# Side-chain choices in a minibinder for a PaaI family thioesterase

The target is a PaaI family thioesterase from Nitratireductor sp.

Target sequence: MKNSLEGAAFKIPDTPMRRWLQFDATEQPDVFRMTFDDRHIGNPFIRALHGGVVGSMVEMSAEMLVRSLAQPGQSVELVSSAIDYIRVTKDVDLFARPALVRQGRRLVFAEVWCWQDSEELPVARGNCTIRIF

Starting binder sequence: VIFSFDEYFYLLLNFKKFFLGKIKDKKIKKKARILSSKIQYASDEKEVSKYFQELIELLDDYLSQ

Here is the predicted structure of the unmutated complex.
Amino acid sequence: MKNSLEGAAFKIPDTPMRRWLQFDATEQPDVFRMTFDDRHIGNPFIRALHGGVVGSMVEMSAEMLVRSLAQPGQSVELVSSAIDYIRVTKDVDLFARPALVRQGRRLVFAEVWCWQDSEELPVARGNCTIRIF
Amino acid sequence: VIFSFDEYFYLLLNFKKFFLGKIKDKKIKKKARILSSKIQYASDEKEVSKYFQELIELLDDYLSQ
């Protein structure tokens, strides 16, 4: 993955969903953060994150990885994703690390691991298929 | 009631979680999935509103069949 934080800020598209999710780069080039807000709660009884928020974190993190692989002028589009929810989430920040699984000519397969307290205690894992065109 | 920008994404996420997978019509499900992606990746608020309206119209047509 190209380093979004090595010496310069990585440009993440300024989209309505990015702003709503509060999705940002971190100092680690392959780690992204969702800054927690009450809007992200899906189960208010236990204050767990909405599963769709976690899913969006997976998808957007994979998209950023694939954008770093794309050539200037190419577009990136999510084709499909599958998310496994491993551990109950809490009302705190969410982190994600995307990794390349396979890069074809026009399709990239990525996996994403998500955590809150510790990367060794993941809350979710996803696979994404993303098209470069 | 005035729907805020935040309400669109909350509604989208609930739709994706609880309803999208339950659509039995294979063509409608595919279209709904595509529209959900377009809302999620929209470049501005006008696109969000446009695609959300298209999704609503698709579902209205589906329920009328």
């Amino acid at each position: 993955m190209k380093n979004s934080l090595e010496g310069a800020a990585f440009k993440i598209p300024d989209t309505p969903m990015r702003r709503w999710l509060q999705f940002d780069a971190t100092e680690q080039p392959d780690v992204f953060r969702m800054t927690f807000d009450d809007r992200h709660i899906g189960n208010p009884f236990i204050r767990a994150l909405h599963g769709g928020v976690v899913g969006s974190m997976v998808e957007m993190s994979a998209e950023m990885l694939v954008r770093s692989l794309a050539q200037p002028g190419q577009s990136v589009e999510l084709v499909s994703s599958a998310i496994d929810y491993i551990r109950v989430t809490k009302d705190v920040d969410l982190f994600a690390r995307p990794a390349l699984v396979r890069q074809g000519r026009r399709l990239v397969f990525a996996e994403v691991w998500c955590w809150q307290d510790s990367e060794e205690l993941p809350v979710a894992r996803g696979n994404c298929t993303i098209r470069i065109f | 009631v005035i729907f805020s920008f935040d309400e669109y994404f909350y509604l989208l996420l609930n739709f994706k979680k609880f309803f999208l997978g339950k659509i039995k019509d294979k063509k409608i499900k595919k279209k709904a999935r595509i529209l959900s992606s377009k809302i999620q990746y929209a470049s501005d608020e006008k696109e969000v509103s446009k695609y959300f309206q298209e999704l609503i119209e698709l579902l209205d047509d589906y329920l009328s069949q």

All structures and binding effects described here are computed predictions, not measurements.

## Helix 1 and positions farther along the binder

Q: Binder Lys17, in helix 1, rests against target His50. Where does the K17R variant land relative to the starting sequence?

A: Above it, by prediction, so K17R becomes the parent sequence. Arg17 packs on target Gly51 and hydrogen-bonds to Tyr85, probably helped by the reach of its guanidinium group.

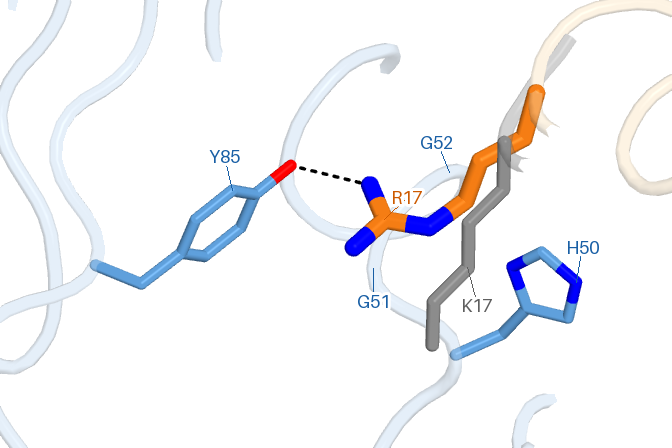
K17R near target His50, Gly51, Gly52 and Tyr85, with the old side chain gray, the new one orange and target residues blue. Dashes in these pictures mark polar contacts in a single prediction; the description keeps to bonds found in a majority of the models.

Q: Binder Leu13 packs on target Trp20, Gly52 and Val53, Gln40 hydrogen-bonds to target Glu59, and Asp44 grazes target Pro16. What happens to affinity when L13M, Q40D and D44S are introduced together?

A: Predicted affinity falls. Met13 touches more of the target and Ser44 still grazes Pro16, but Asp40 puts a negative charge beside Glu59. Repulsion is a plausible cause, though no substitution is isolated.

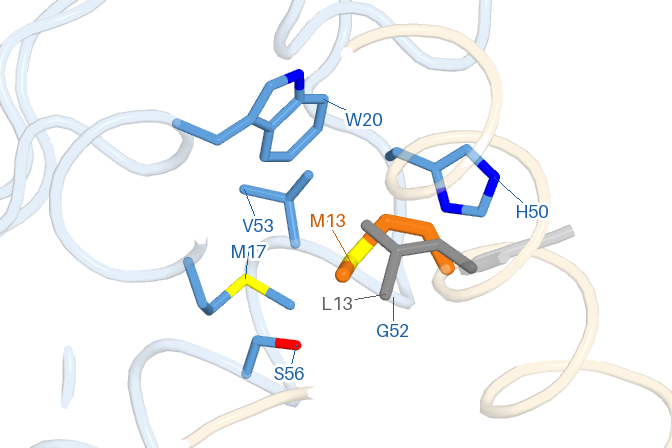
L13M among target Met17, Trp20, His50, Gly52, Val53 and Ser56.

Q: Binder Arg33, in helix 2, has no steady contact with the target. Is the R33Q variant an improvement?

A: No, it is predicted to be on par, and the parent sequence stays. Gln33 also finds no lasting partner, which likely explains the tie.

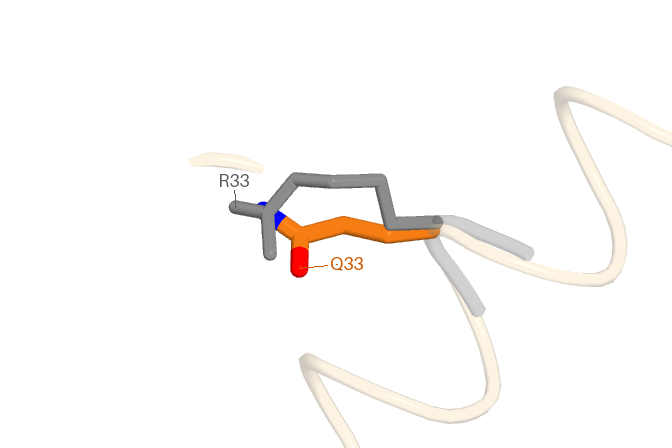
R33Q, with no target residue close enough to draw.

Q: Binder Leu13 lies against target Trp20, Gly52 and Val53. Does the L13V variant still hold onto the target as well?

A: No, it is expected to hold less well. Val13 keeps those neighbors and touches His50, but binder Phe5 leaves target Pro16, and binder Asp6 and Tyr10 lose backbone hydrogen bonds. The shorter side chain may seat helix 1 differently.

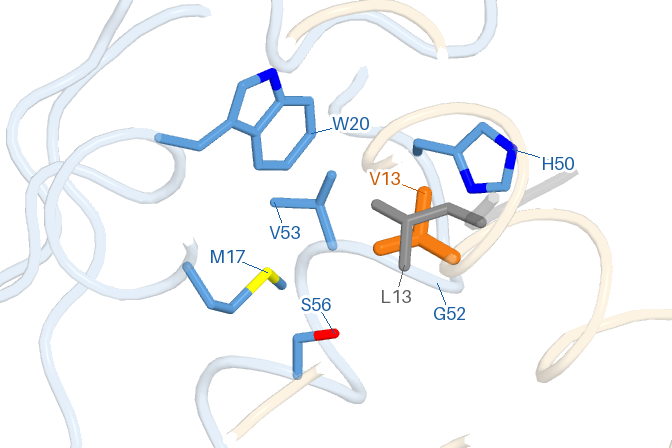
L13V among target Met17, Trp20, His50, Gly52, Val53 and Ser56.

Q: Binder Asn14 hydrogen-bonds to target His50. Where does the N14M variant land relative to the parent sequence?

A: Far below it in predicted binding. Met14 only brushes His50, and binder Phe5 loses target Pro16. Methionine cannot reproduce the amide's hydrogen bond, which appears to be an important anchor.

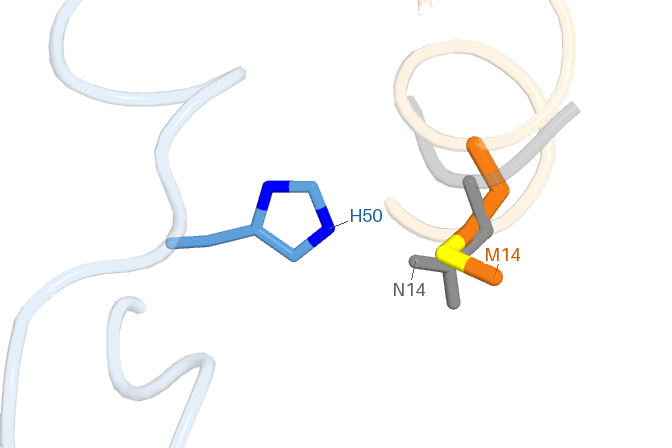
N14M beside target His50.

Q: Binder Gln53, in helix 3, makes no steady target contact. What happens to affinity with Q53D?

A: Computed affinity falls. Asp53 makes no steady contact either, while binder Phe5 slips off target Pro16. The contacts offer no direct explanation, although aspartate's poor helix propensity could matter.

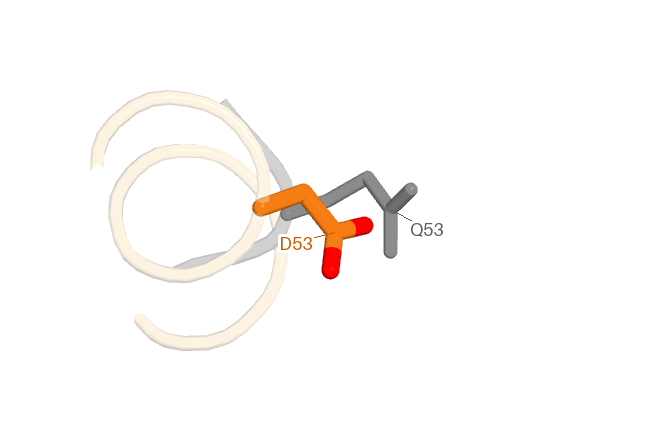
Q53D, with no target residue near enough to show.

Q: Binder Phe5 packs on target Pro16. Is the F5W variant an improvement?

A: No, it is a predicted step backward. Trp5 gives up Pro16 and only skims target Trp20, while binder Asp6 stops packing on Trp20. The larger ring probably fits poorly here.

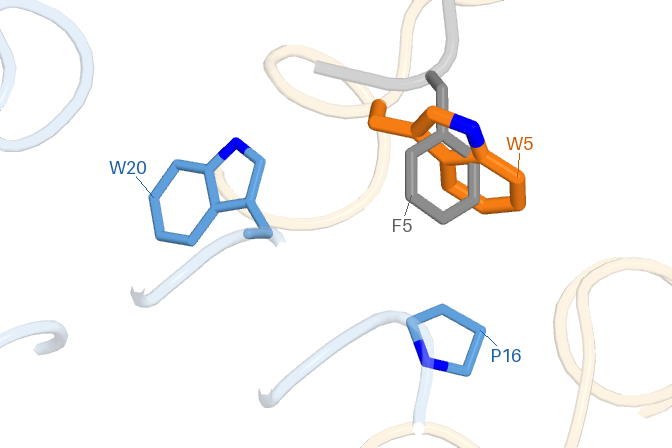
F5W near target Pro16 and Trp20.

Q: Binder Leu13 covers target Trp20, Gly52 and Val53. Does the L13E variant hold on as well as the parent sequence?

A: No, it is predicted to hold far less well, and no reliable bound arrangement emerges. Burying a carboxylate against this largely nonpolar patch would cost it its surrounding water with little in return.

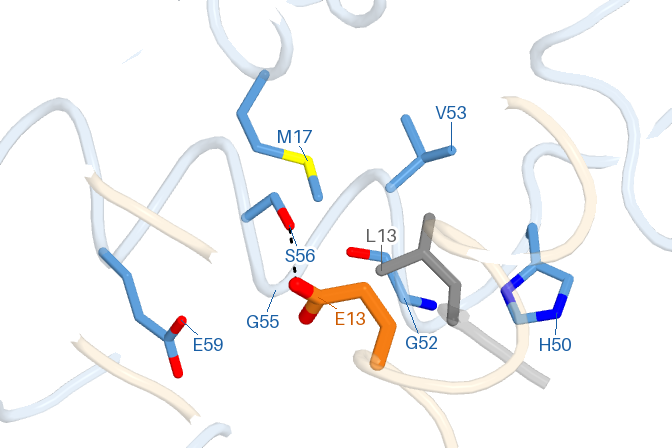
L13E with target Met17, His50, Gly52, Val53, Gly55, Ser56 and Glu59.

## Helix 2 and its surroundings

Q: Binder Tyr41, at the end of helix 2, only lightly touches target Glu63 and Leu78. Where does the Y41W variant land?

A: Above the parent sequence in the predictions, and it is carried forward. Trp41 packs on target Pro13, Met60, Glu63, Met64 and Arg67 and hydrogen-bonds to Glu63. The indole seems to suit this site by combining a broad nonpolar face with an NH donor.

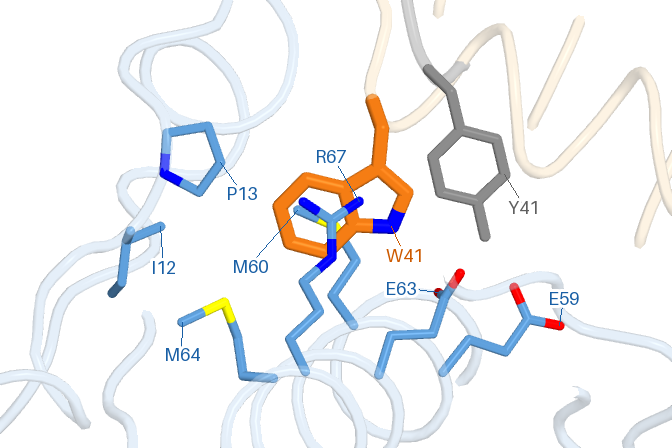
Y41W among target Ile12, Pro13, Glu59, Met60, Glu63, Met64 and Arg67.

Q: Binder Ala42, in the loop after helix 2, grazes target Thr15 and Pro16. What happens to affinity with A42P?

A: Predicted affinity falls sharply, and the binder cannot be placed with confidence. Proline restricts the backbone and lacks an amide hydrogen, so it may distort the turn next to binder Trp41.

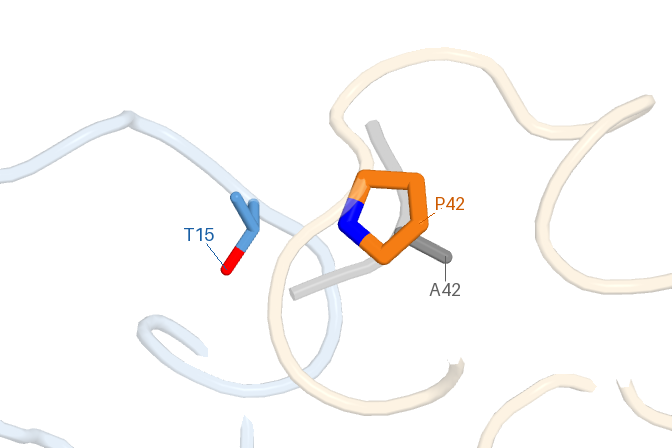
A42P beside target Thr15.

Q: In the present parent sequence, binder Arg33 packs on target Val79 and Ser80. Is R33Q an improvement in this setting?

A: Yes, a predicted improvement, and it is kept. Gln33 packs on target Leu78, Val79 and Ser80 and hydrogen-bonds to Ser81, while binder Lys30 gains Val79. The same substitution made no difference earlier, so Trp41 may have brought helix 2 close enough to this strand for the amide to matter.

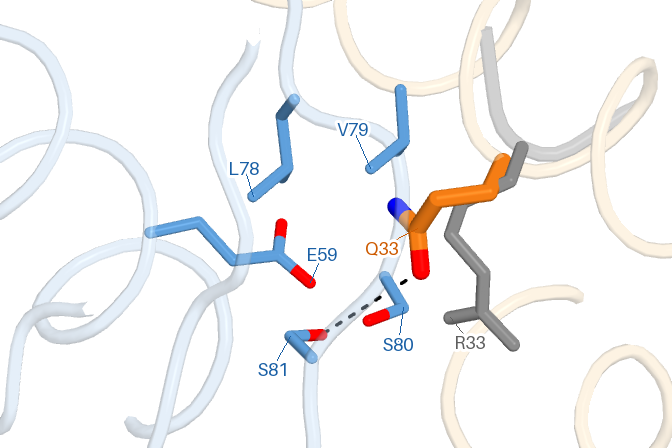
R33Q with target Glu59, Leu78, Val79, Ser80 and Ser81.

Q: Binder Gln40 packs on target Met17 and hydrogen-bonds to Ser56 and Glu59. Does the Q40M variant still hold on as well?

A: No, its modelled hold is much weaker. Met40 packs on target Met17, Ser56 and Met60 but makes neither hydrogen bond. Extra nonpolar contact apparently cannot compensate for the lost polar pairing.

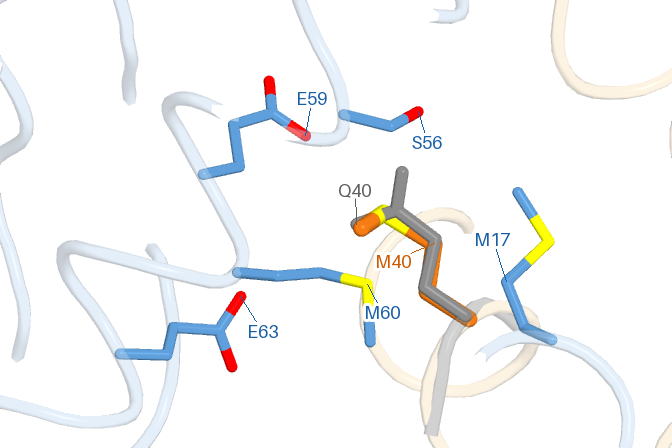
Q40M among target Met17, Ser56, Glu59, Met60 and Glu63.

Q: Binder Phe9 packs on target Pro16, Met17 and Trp20, Gln33 lies along target Leu78 to Ser81, and Glu45 has no steady target contact. Where does a variant with F9Q, Q33N and E45D land?

A: Far below the parent sequence, by prediction. Gln9 loses Pro16, Asn33 loses Leu78 and the Ser81 hydrogen bond, and Asp45 stays unengaged. Both removing the ring and shortening the amide could hurt, but their effects cannot be separated.

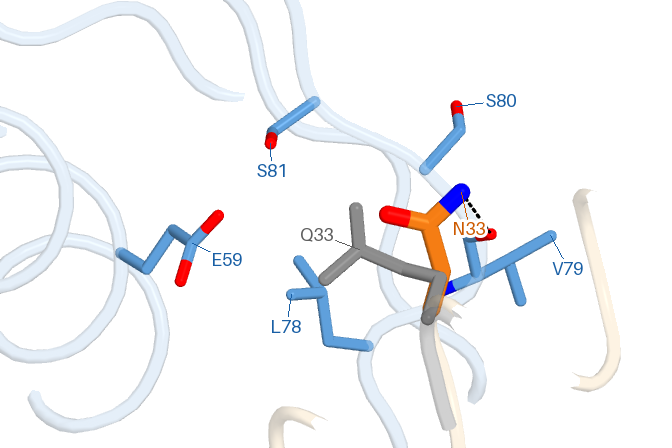
Q33N with target Glu59, Leu78, Val79, Ser80 and Ser81.

Q: Binder Lys30 rests on target Val79. What happens to affinity with K30R?

A: Predicted affinity holds about steady, and Lys30 stays. Arg30 preserves the Val79 contact, which may be what counts. It also comes near the like-charged target Arg131, with no evident net penalty.

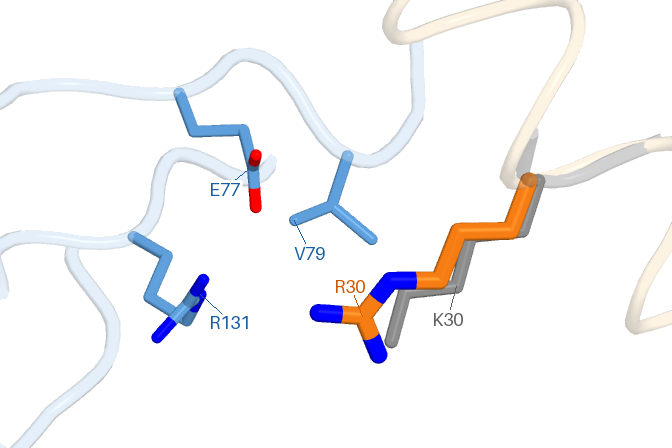
K30R near target Glu77, Val79 and Arg131.

Q: Binder Gln33 contacts target Leu78 to Ser81, Trp41 engages target Pro13, Met60, Glu63 and Met64, and Ala42 brushes target Thr15 and Pro16. Is combining Q33V, W41H and A42M an improvement?

A: No, it is a large predicted step backward, with no trustworthy binding geometry. Valine cannot form the Ser81 hydrogen bond, histidine offers less surface, and methionine may crowd the loop. Any or all could be responsible.

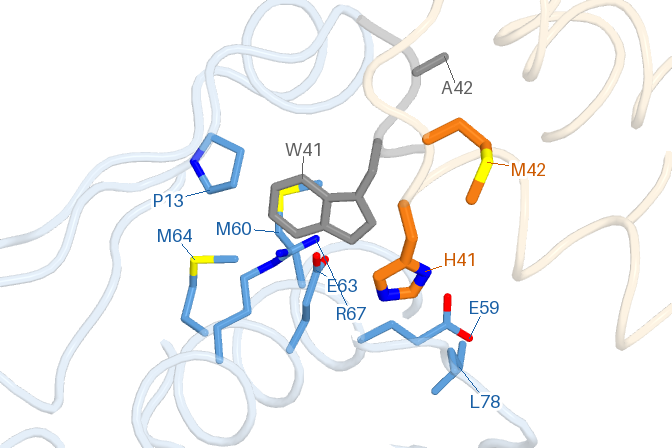
W41H and A42M with target Pro13, Glu59, Met60, Glu63, Met64, Arg67 and Leu78.

Q: Binder Ser37 hydrogen-bonds to target Glu63 and packs on Leu78. Does the S37N variant hold on as well?

A: Yes, about as well in the predictions, and the parent sequence is unchanged. Asn37 makes both contacts, suggesting that either small hydrogen-bond donor serves.

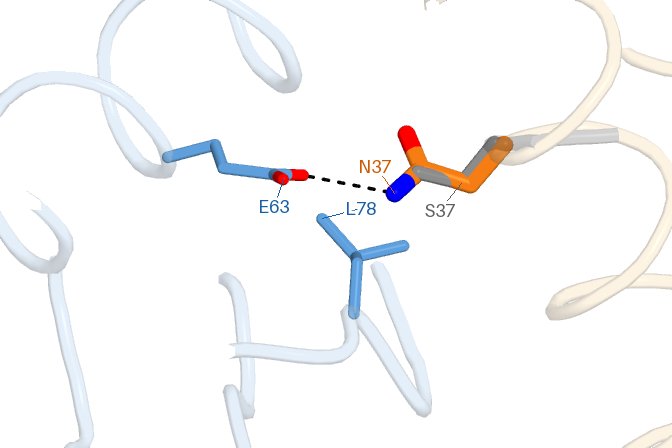
S37N beside target Glu63 and Leu78.

Q: Binder Gln40 touches target Met17 and hydrogen-bonds to Ser56 and Glu59. Where does the Q40N variant land?

A: Below the parent sequence in computed binding. Asn40 keeps the Glu59 bond and packs on target Met60, but loses Met17 and Ser56. One carbon shorter, it seems unable to bridge both polar partners. The drop is milder than with methionine, which bonds to neither.

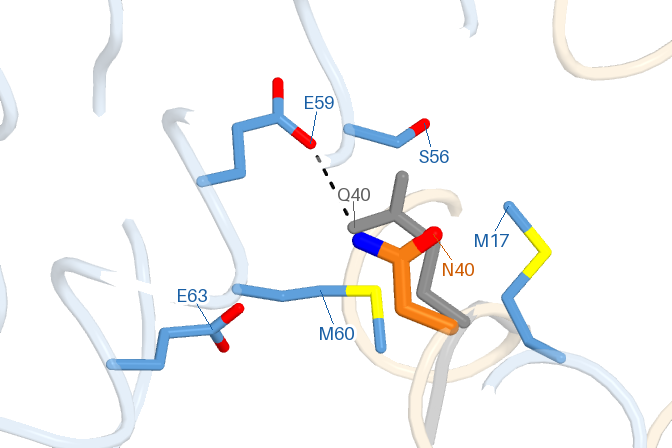
Q40N among target Met17, Ser56, Glu59, Met60 and Glu63.

Q: Binder Ile34 packs on target Glu77. What happens to affinity with I34K?

A: Predicted affinity falls. Lys34 forms a salt bridge with Glu77, but binder Lys30 leaves target Val79 and binder Gln33 leaves target Leu78. An exposed ion pair may be worth less than the packing it disturbs.

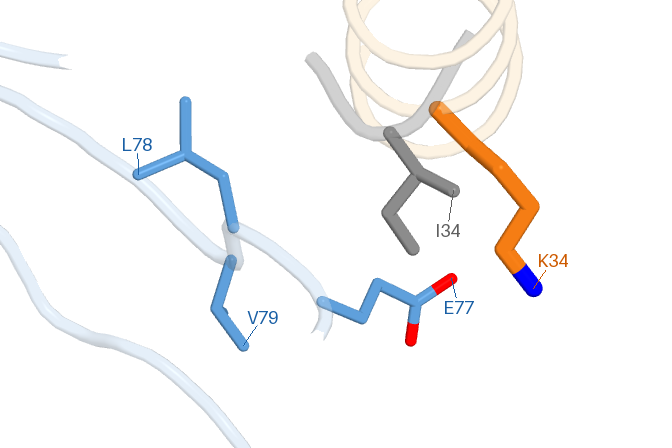
I34K near target Glu77, Leu78 and Val79.

## The target-facing side of helix 1

Q: Binder Phe5 packs on target Pro16, Leu13 on target Trp20, His50, Gly52 and Val53, and Arg17 on target Gly51 and Tyr85. Is a variant with F5M, L13M and R17Q an improvement?

A: Yes, a predicted improvement, and all three are kept. Met5 retains Pro16, and Met13 adds target Met17. Gln17 gives up Tyr85 but packs on His50 and Gly51, hydrogen-bonding to His50 and the Gly51 backbone. Binder Lys16 also gains a bond to the target Gly52 backbone. Fuller packing and added polar bonds may both help, but no single substitution can be credited. L13M also appeared in a losing combination, so its own effect is unknown.

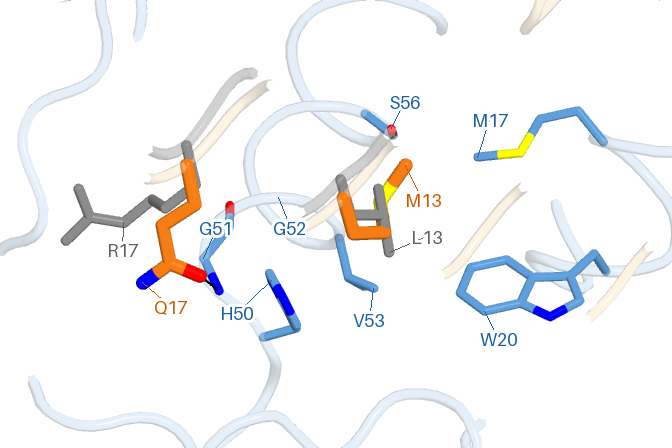
L13M and R17Q with target Met17, Trp20, His50, Gly51, Gly52, Val53 and Ser56.

## What the target favors

This variant is the best overall. It differs from the start by F5M, L13M, K17Q, R33Q and Y41W, and is predicted to bind far better, with a confidently modelled interface.

Final binder sequence: VIFSMDEYFYLLMNFKQFFLGKIKDKKIKKKAQILSSKIQWASDEKEVSKYFQELIELLDDYLSQ

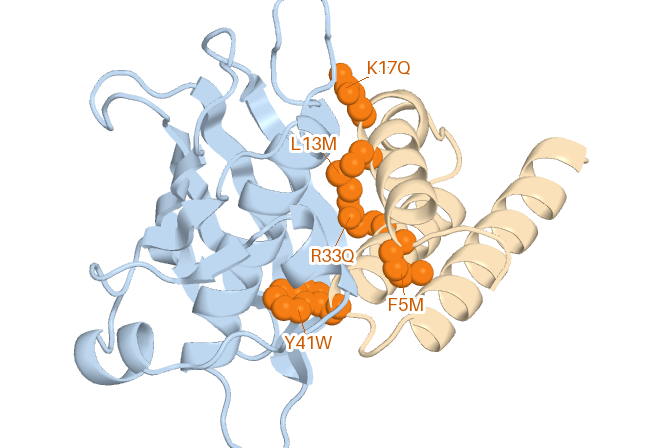
The whole final complex, with the target pale blue, the binder pale orange and side chains that differ from the start as orange spheres.

On helix 1, the predictions favor nonpolar side chains over target Pro16, Met17, Trp20 and Val53: methionine or phenylalanine at binder position 5, phenylalanine at 9, and methionine or leucine at 13. Around target His50 and Gly51, they favor hydrogen bonding from binder Asn14 and a long polar residue at 17, glutamine in the best design.

On helix 2, they favor Trp41 against target Met60, Glu63 and Met64, Gln40 bridging target Ser56 and Glu59, and Gln33 reaching target Ser81. Binder position 37 accepts serine or asparagine, and 30 accepts lysine or arginine.

They disfavor glutamate or valine at binder position 13, tryptophan at 5, methionine in place of the amides at 14 and 40, asparagine at 40, lysine at 34, proline at 42 and aspartate at 53. A negative charge beside target Glu59 is also suspect, though it appears only in combination with other substitutions.